Interface review of a nanobody against a HicA family toxin

The starting design is a 117-residue nanobody that sits across a strand, a loop and a helical patch of its target, a bacterial HicA family toxin from a type II toxin-antitoxin system. All structures here are modeled, and every binding outcome is a prediction drawn from them, not a measurement.

Target sequence: MGLTLKLREAERLLRRLGWEQAGDAKDLIWLYRAADGRMLLRTRMSKGRGDMKGNVASKFRAQLRLTEAEMREALADRLNDEDYLALLHRKGLA

Starting design: QVQLQESGGGLVEAGGSLRLSCLGSGLIDEIKITGWFRQAPGKEREFVASIRWITGSTNYADSVKGRFTISRDNAKNTVYLQMSSLKPEDTAVYYCAGFIAGYDYVWGQGTQVTVSS

Numbering runs sequentially along each chain, without an antibody scheme. The binder's CDR3 hydrogen-bonds through its backbone to target Arg33, on the strand. Framework residues Phe37 and Phe47 rest on the target's Ala35–Asp36 loop. CDR2 reaches target Tyr32 and the helical Asp81, while CDR1 touches target Glu20 and Arg33. Each trial alters the working design, the best so far, and is compared with it.

In trial 1, p.Phe99Tyr gives a predicted affinity that is badly compromised. Binder Phe99, in CDR3, lies against target Arg33, Asp36 and Gly37, and the variant has no reliable pose. Tyrosine adds only a hydroxyl, which may lack room or a partner there.

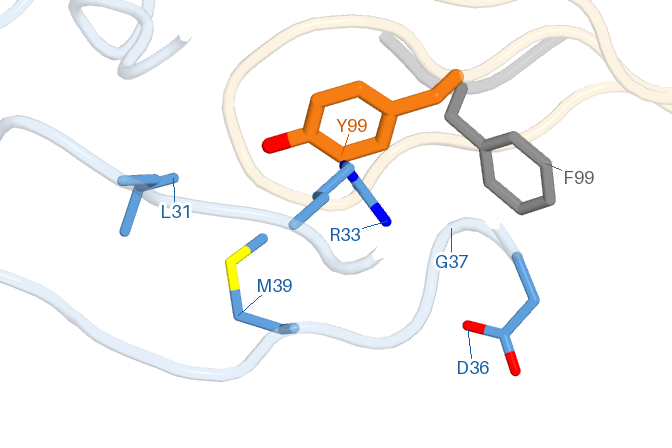
Here p.Phe99Tyr is overlaid on the earlier pose near Arg33, Asp36 and Gly37, with the old side chain gray, the new orange and target residues blue. Only one of the repeated predictions is pictured each time, with dashes for its possible hydrogen bonds; only those that persist from model to model count as bonds in the text.

Trial 2, p.Gly102Phe, suggests poorer binding in the model. The new CDR3 ring meets target Ala22, but binder positions 102 and 104 both lose their backbone hydrogen bonds to target Arg33. A side chain here probably distorts the loop.

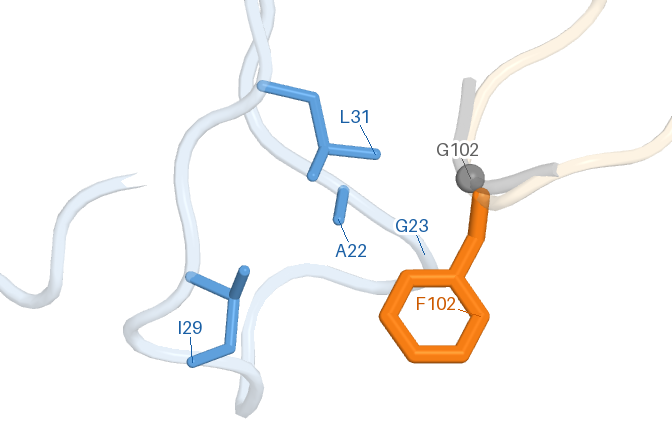
The change p.Gly102Phe is shown with target Ala22, Gly23, Ile29 and Leu31.

Trial 3 evaluates p.Ile33Gln, p.Ser57Ala and p.Asp104Asn, and this binder is predicted to bind far more weakly. No dependable pose emerges. Alanine cannot keep binder Ser57's hydrogen bond to target Asp81, and the other changes alter residues touching target Arg33, so the cause is unresolved.

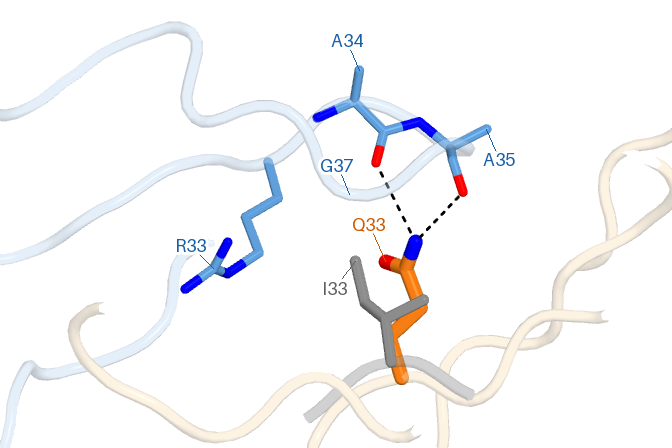
The change p.Ile33Gln is shown with target Arg33, Ala34, Ala35 and Gly37.

Trial 4 combines p.Asn59Asp, p.Ile100Ser and p.Tyr103Ser, which are predicted to impair binding severely. The model cannot place this binder with confidence. Serine removes the ring that covered target Met39, and aspartate brings negative charge beside target Ala35, near acidic residues. Either could contribute.

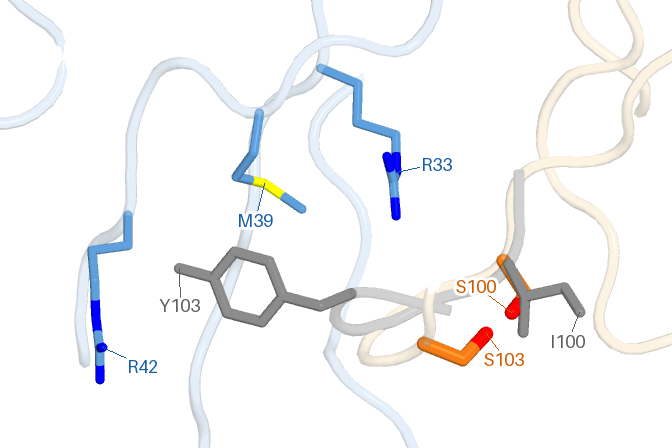
The changes p.Tyr103Ser and p.Ile100Ser are overlaid on the earlier pose near target Arg33, Met39 and Arg42.

With p.Thr55Glu and p.Tyr103Asp, in trial 5, the binder is expected to bind far less avidly. Its placement is uncertain. Binder Thr55 hydrogen-bonds to target Asp81, which would probably repel glutamate, and aspartate is a poor partner for the target's nonpolar Met39.

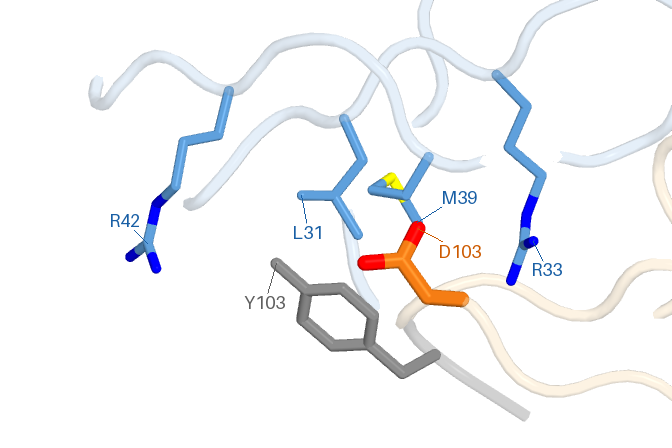
The change p.Tyr103Asp is overlaid on the earlier pose near target Leu31, Arg33 and Met39.

Trial 6 tests p.Ile54Leu, p.Phe99Leu and p.Asp104Gly on the target: a large predicted impairment. No trustworthy pose results. Leucine at 99 lacks the flat face that lay on target Arg33, glycine may loosen CDR3, and position 54 changes shape beside target Arg15. These effects cannot be separated.

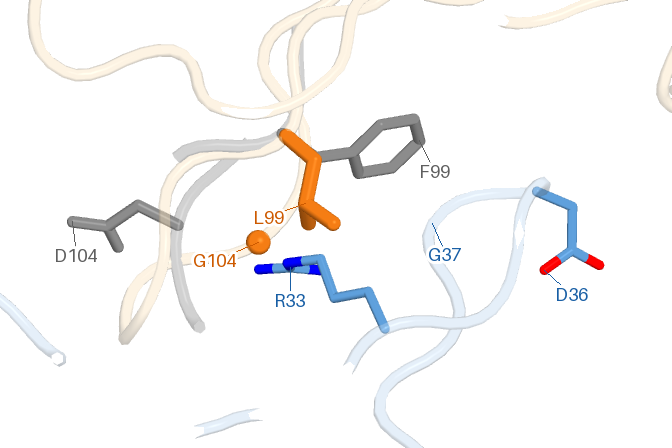
The changes p.Phe99Leu and p.Asp104Gly are overlaid on the earlier pose near target Arg33, Asp36 and Gly37.

Introduced in trial 7, p.Ile100Tyr and p.Gly102Glu give a sharply reduced computed affinity. Both positions held target Arg33 through their backbones, and the variant has no convincing pose. Given trial 2, losing the glycine is a plausible cause, though tyrosine may contribute.

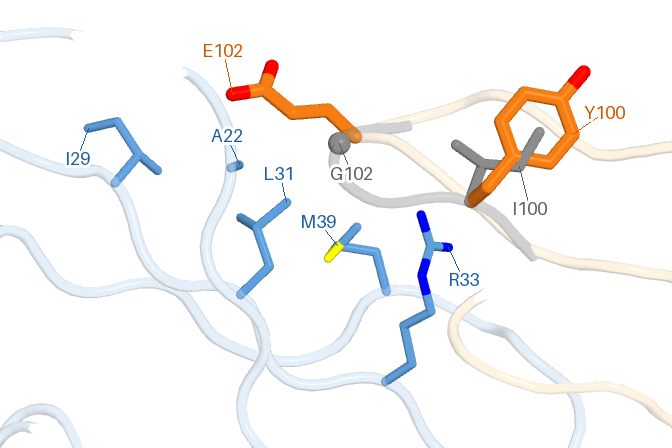
The changes p.Gly102Glu and p.Ile100Tyr are shown with target Ala22, Leu31, Arg33 and Met39.

Modeling p.Thr55Ile in trial 8 suggests much poorer binding. The binder no longer docks reliably. Isoleucine keeps threonine's branching but is larger and lacks its hydroxyl, so the hydrogen bond to target Asp81 probably matters.

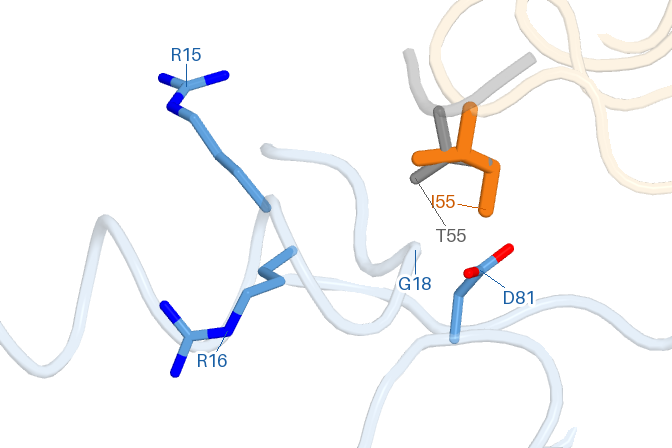
The change p.Thr55Ile is shown with target Arg15, Arg16, Gly18 and Asp81.

Trial 9 evaluates p.Lys32Pro, p.Ile54Ala and p.Ala101Pro, and predicted binding is far weaker. The pose is unresolved. The original residues met target Glu20 and Arg15 and grazed target Gln21, respectively. Proline restricts the backbone and may misshape CDR1 or CDR3.

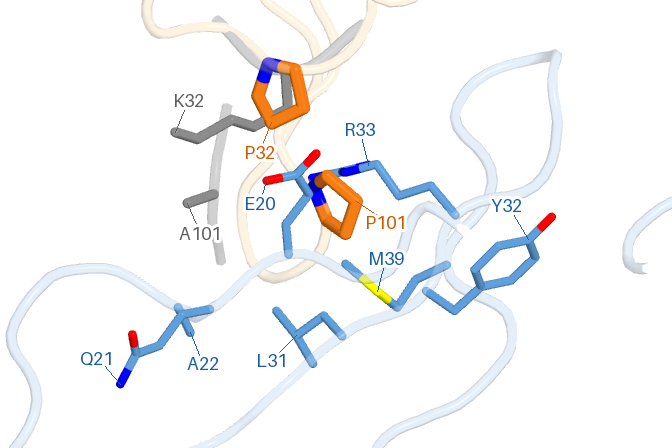
The changes p.Ala101Pro and p.Lys32Pro are overlaid on the earlier pose near target Glu20, Gln21 and Ala22.

Trial 10 brings p.Ile33Pro, p.Ser50Thr and p.Ser57Asp, which greatly impair modeled binding. No credible complex forms in the model. Aspartate would face the like charge of target Asp81, threonine might crowd the hydrogen bond to target Ala35's backbone, and proline could disturb packing on target Arg33.

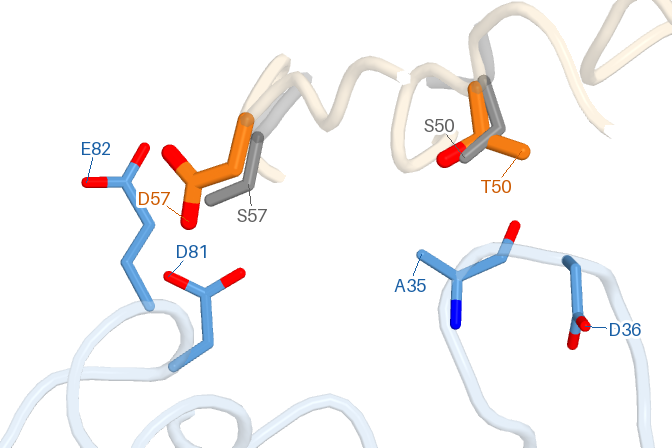
The changes p.Ser50Thr and p.Ser57Asp are overlaid on the earlier pose near target Ala35, Asp81 and Glu82.

With p.Ser57Lys, in trial 11, the binder is predicted to bind much less avidly. There is no firm pose, although lysine complements the target's local charge. Its long side chain presumably cannot reproduce serine's close hydrogen bond to target Asp81.

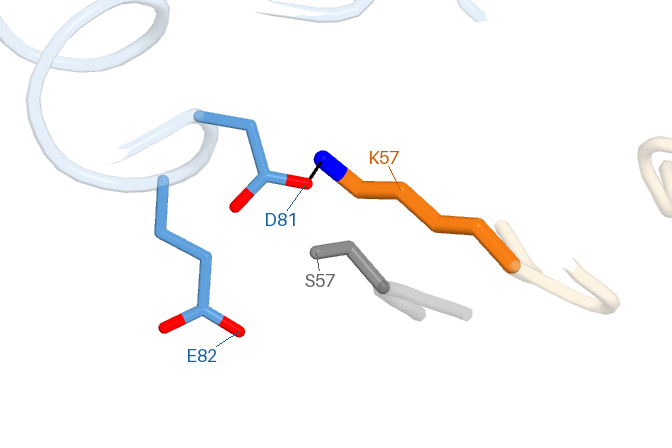
The change p.Ser57Lys is shown with target Asp81 and Glu82.

Trial 12 tests p.Lys32Asn and p.Asn59Trp on the target: a predicted improvement. Binder Asn32 adds a hydrogen bond to target Glu20. Binder Trp59 keeps the contact with target Ala35 and extends to Asp81 and Leu85, plausibly bridging loop and helix with its broad ring. Binder Arg52 also gains a salt bridge with target Asp81. Both changes enter the working design.

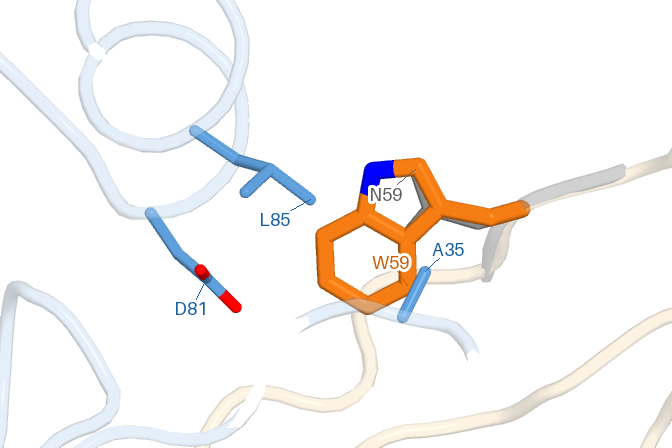
The change p.Asn59Trp is shown with target Ala35, Asp81 and Leu85.

Introduced in trial 13, p.Phe99Tyr and p.Ile100Arg leave predicted affinity heavily compromised. Both sit against target Arg33, and the variant cannot be placed reliably. The tyrosine did the same alone in trial 1, so it may be sufficient explanation.

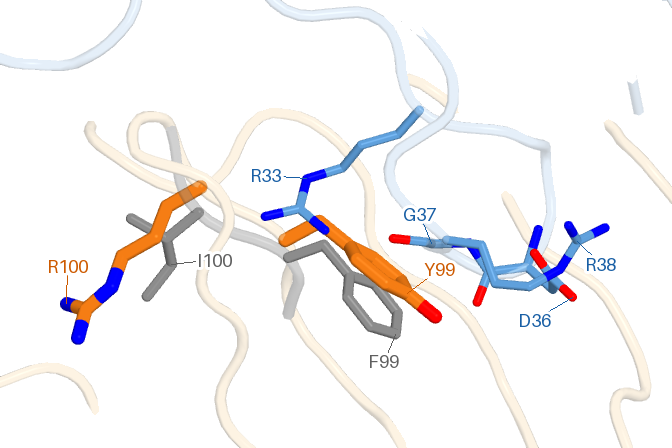
The changes p.Phe99Tyr and p.Ile100Arg are overlaid on the earlier pose near target Arg33, Asp36 and Gly37.

Modeling p.Glu30Ser, p.Ile33Leu and p.Ile100Arg in trial 14 suggests better binding. Binder Arg100 keeps the backbone hydrogen bond to target Arg33, Leu33 only brushes the target, and Ser30 makes no lasting contact. Binder Arg52 loses its bond to target Gly18's backbone, and binder Tyr103 leaves target Leu31. The contacts do not explain the gain, but all three changes carry forward.

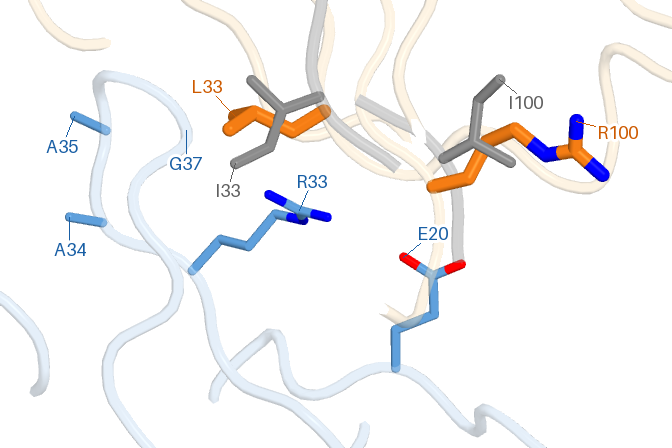
The changes p.Ile33Leu and p.Ile100Arg are shown with target Glu20, Arg33 and Ala35.

Trial 15 evaluates p.Ser30Lys, p.Trp59Asn and p.Arg100Asn, and this binder is predicted to bind more weakly. Position 30 stays clear of the target and position 100 keeps its backbone bond. Binder Asn59 retains target Ala35 but gives up Asp81, Glu82 and Leu85, and binder Arg52 loses its salt bridge. This supports a role for tryptophan without isolating it.

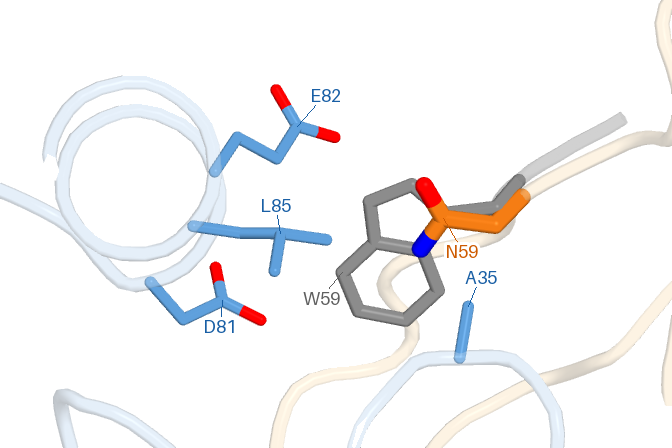
The change p.Trp59Asn is shown with target Ala35, Asp81, Glu82 and Leu85.

Trial 16 combines p.Asn32Tyr, p.Arg52Asn and p.Thr55Phe, which are expected to impair binding greatly. No pose is dependable. Asparagine lacks the reach and charge with which binder Arg52 linked target Tyr32, Arg33 and Asp81. Phenylalanine removes another hydrogen bond to target Asp81, and tyrosine adds bulk beside target Glu20. Any could be responsible.

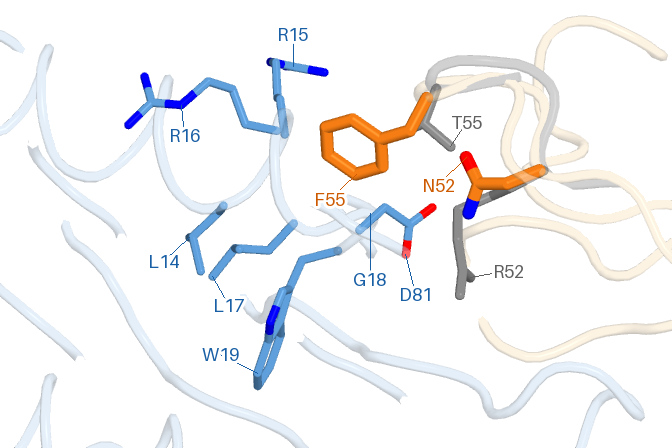
The changes p.Arg52Asn and p.Thr55Phe are overlaid on the earlier pose near target Arg15, Gly18 and Asp81.

With p.Ser57Lys, p.Arg100Lys and p.Gly102Ile, in trial 17, the binder is predicted to bind far less avidly. Binder Lys57 trades the hydrogen bond to target Asp81 for a salt bridge with Glu82, and binder Ile102 meets target Leu31 and Met39. Positions 100 and 102 both lose their backbone bonds to target Arg33, which the new contacts apparently cannot replace.

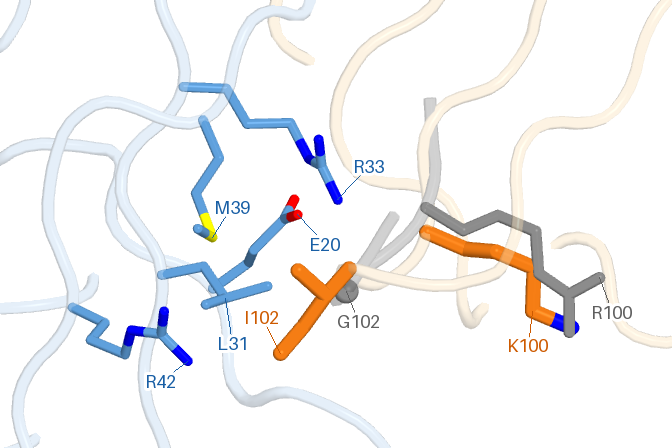
The changes p.Gly102Ile and p.Arg100Lys are shown with target Leu31, Arg33 and Met39.

Trial 18 tests p.Ile54Ser on the target: a predicted improvement. The isoleucine only grazed target Arg15, and serine makes no persistent contact. Elsewhere, binder Leu33 settles against target Arg33 and the backbone of binder Thr58 hydrogen-bonds to target Glu82. Shedding bulk may let CDR2 seat better, and the change is kept.

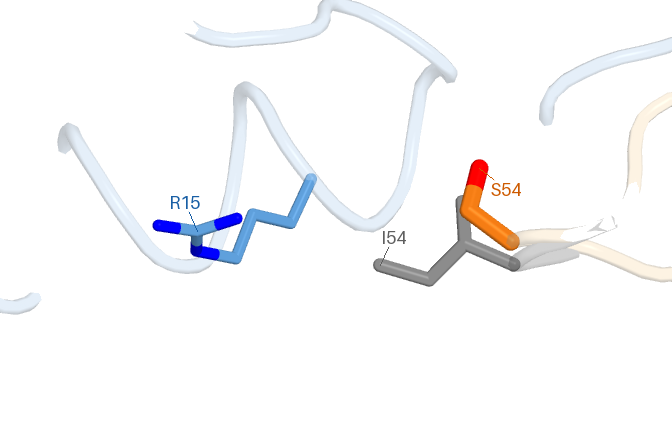
The change p.Ile54Ser is shown with target Arg15.

This variant is the best overall, with a confidently modeled interface and far better predicted binding than the start. It carries p.Glu30Ser, p.Lys32Asn, p.Ile33Leu, p.Ile54Ser, p.Asn59Trp and p.Ile100Arg.

Final design: QVQLQESGGGLVEAGGSLRLSCLGSGLIDSINLTGWFRQAPGKEREFVASIRWSTGSTWYADSVKGRFTISRDNAKNTVYLQMSSLKPEDTAVYYCAGFRAGYDYVWGQGTQVTVSS

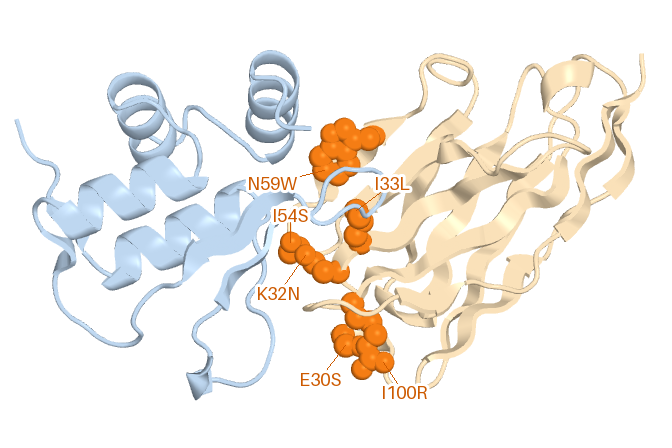
The final complex shows the target in pale blue, the binder in pale orange and side chains differing from the start as orange spheres.

The predictions favor a binder that grips target Arg33 and Asp81 together. At Arg33, that means phenylalanine at binder position 99 and backbone hydrogen bonds from positions 100 and 102, with glycine at 102 and some side-chain freedom at 100. Around Asp81, they favor arginine at 52, small hydroxyl side chains at 55 and 57, and a broad aromatic at 59 reaching target Leu85. Serine suits 54.

The favored design also keeps binder Phe37, Phe47 and Ser50 on the target's Ala35–Asp36 loop, Tyr103 on target Met39 and Asn32 at target Glu20, though none is tested alone. The predictions argue against tyrosine at 99, bulk at 102, isoleucine at 55 and lysine at 57. On weaker evidence from combined changes, they also disfavor acidic residues facing target Asp81 and prolines in the contacting loops.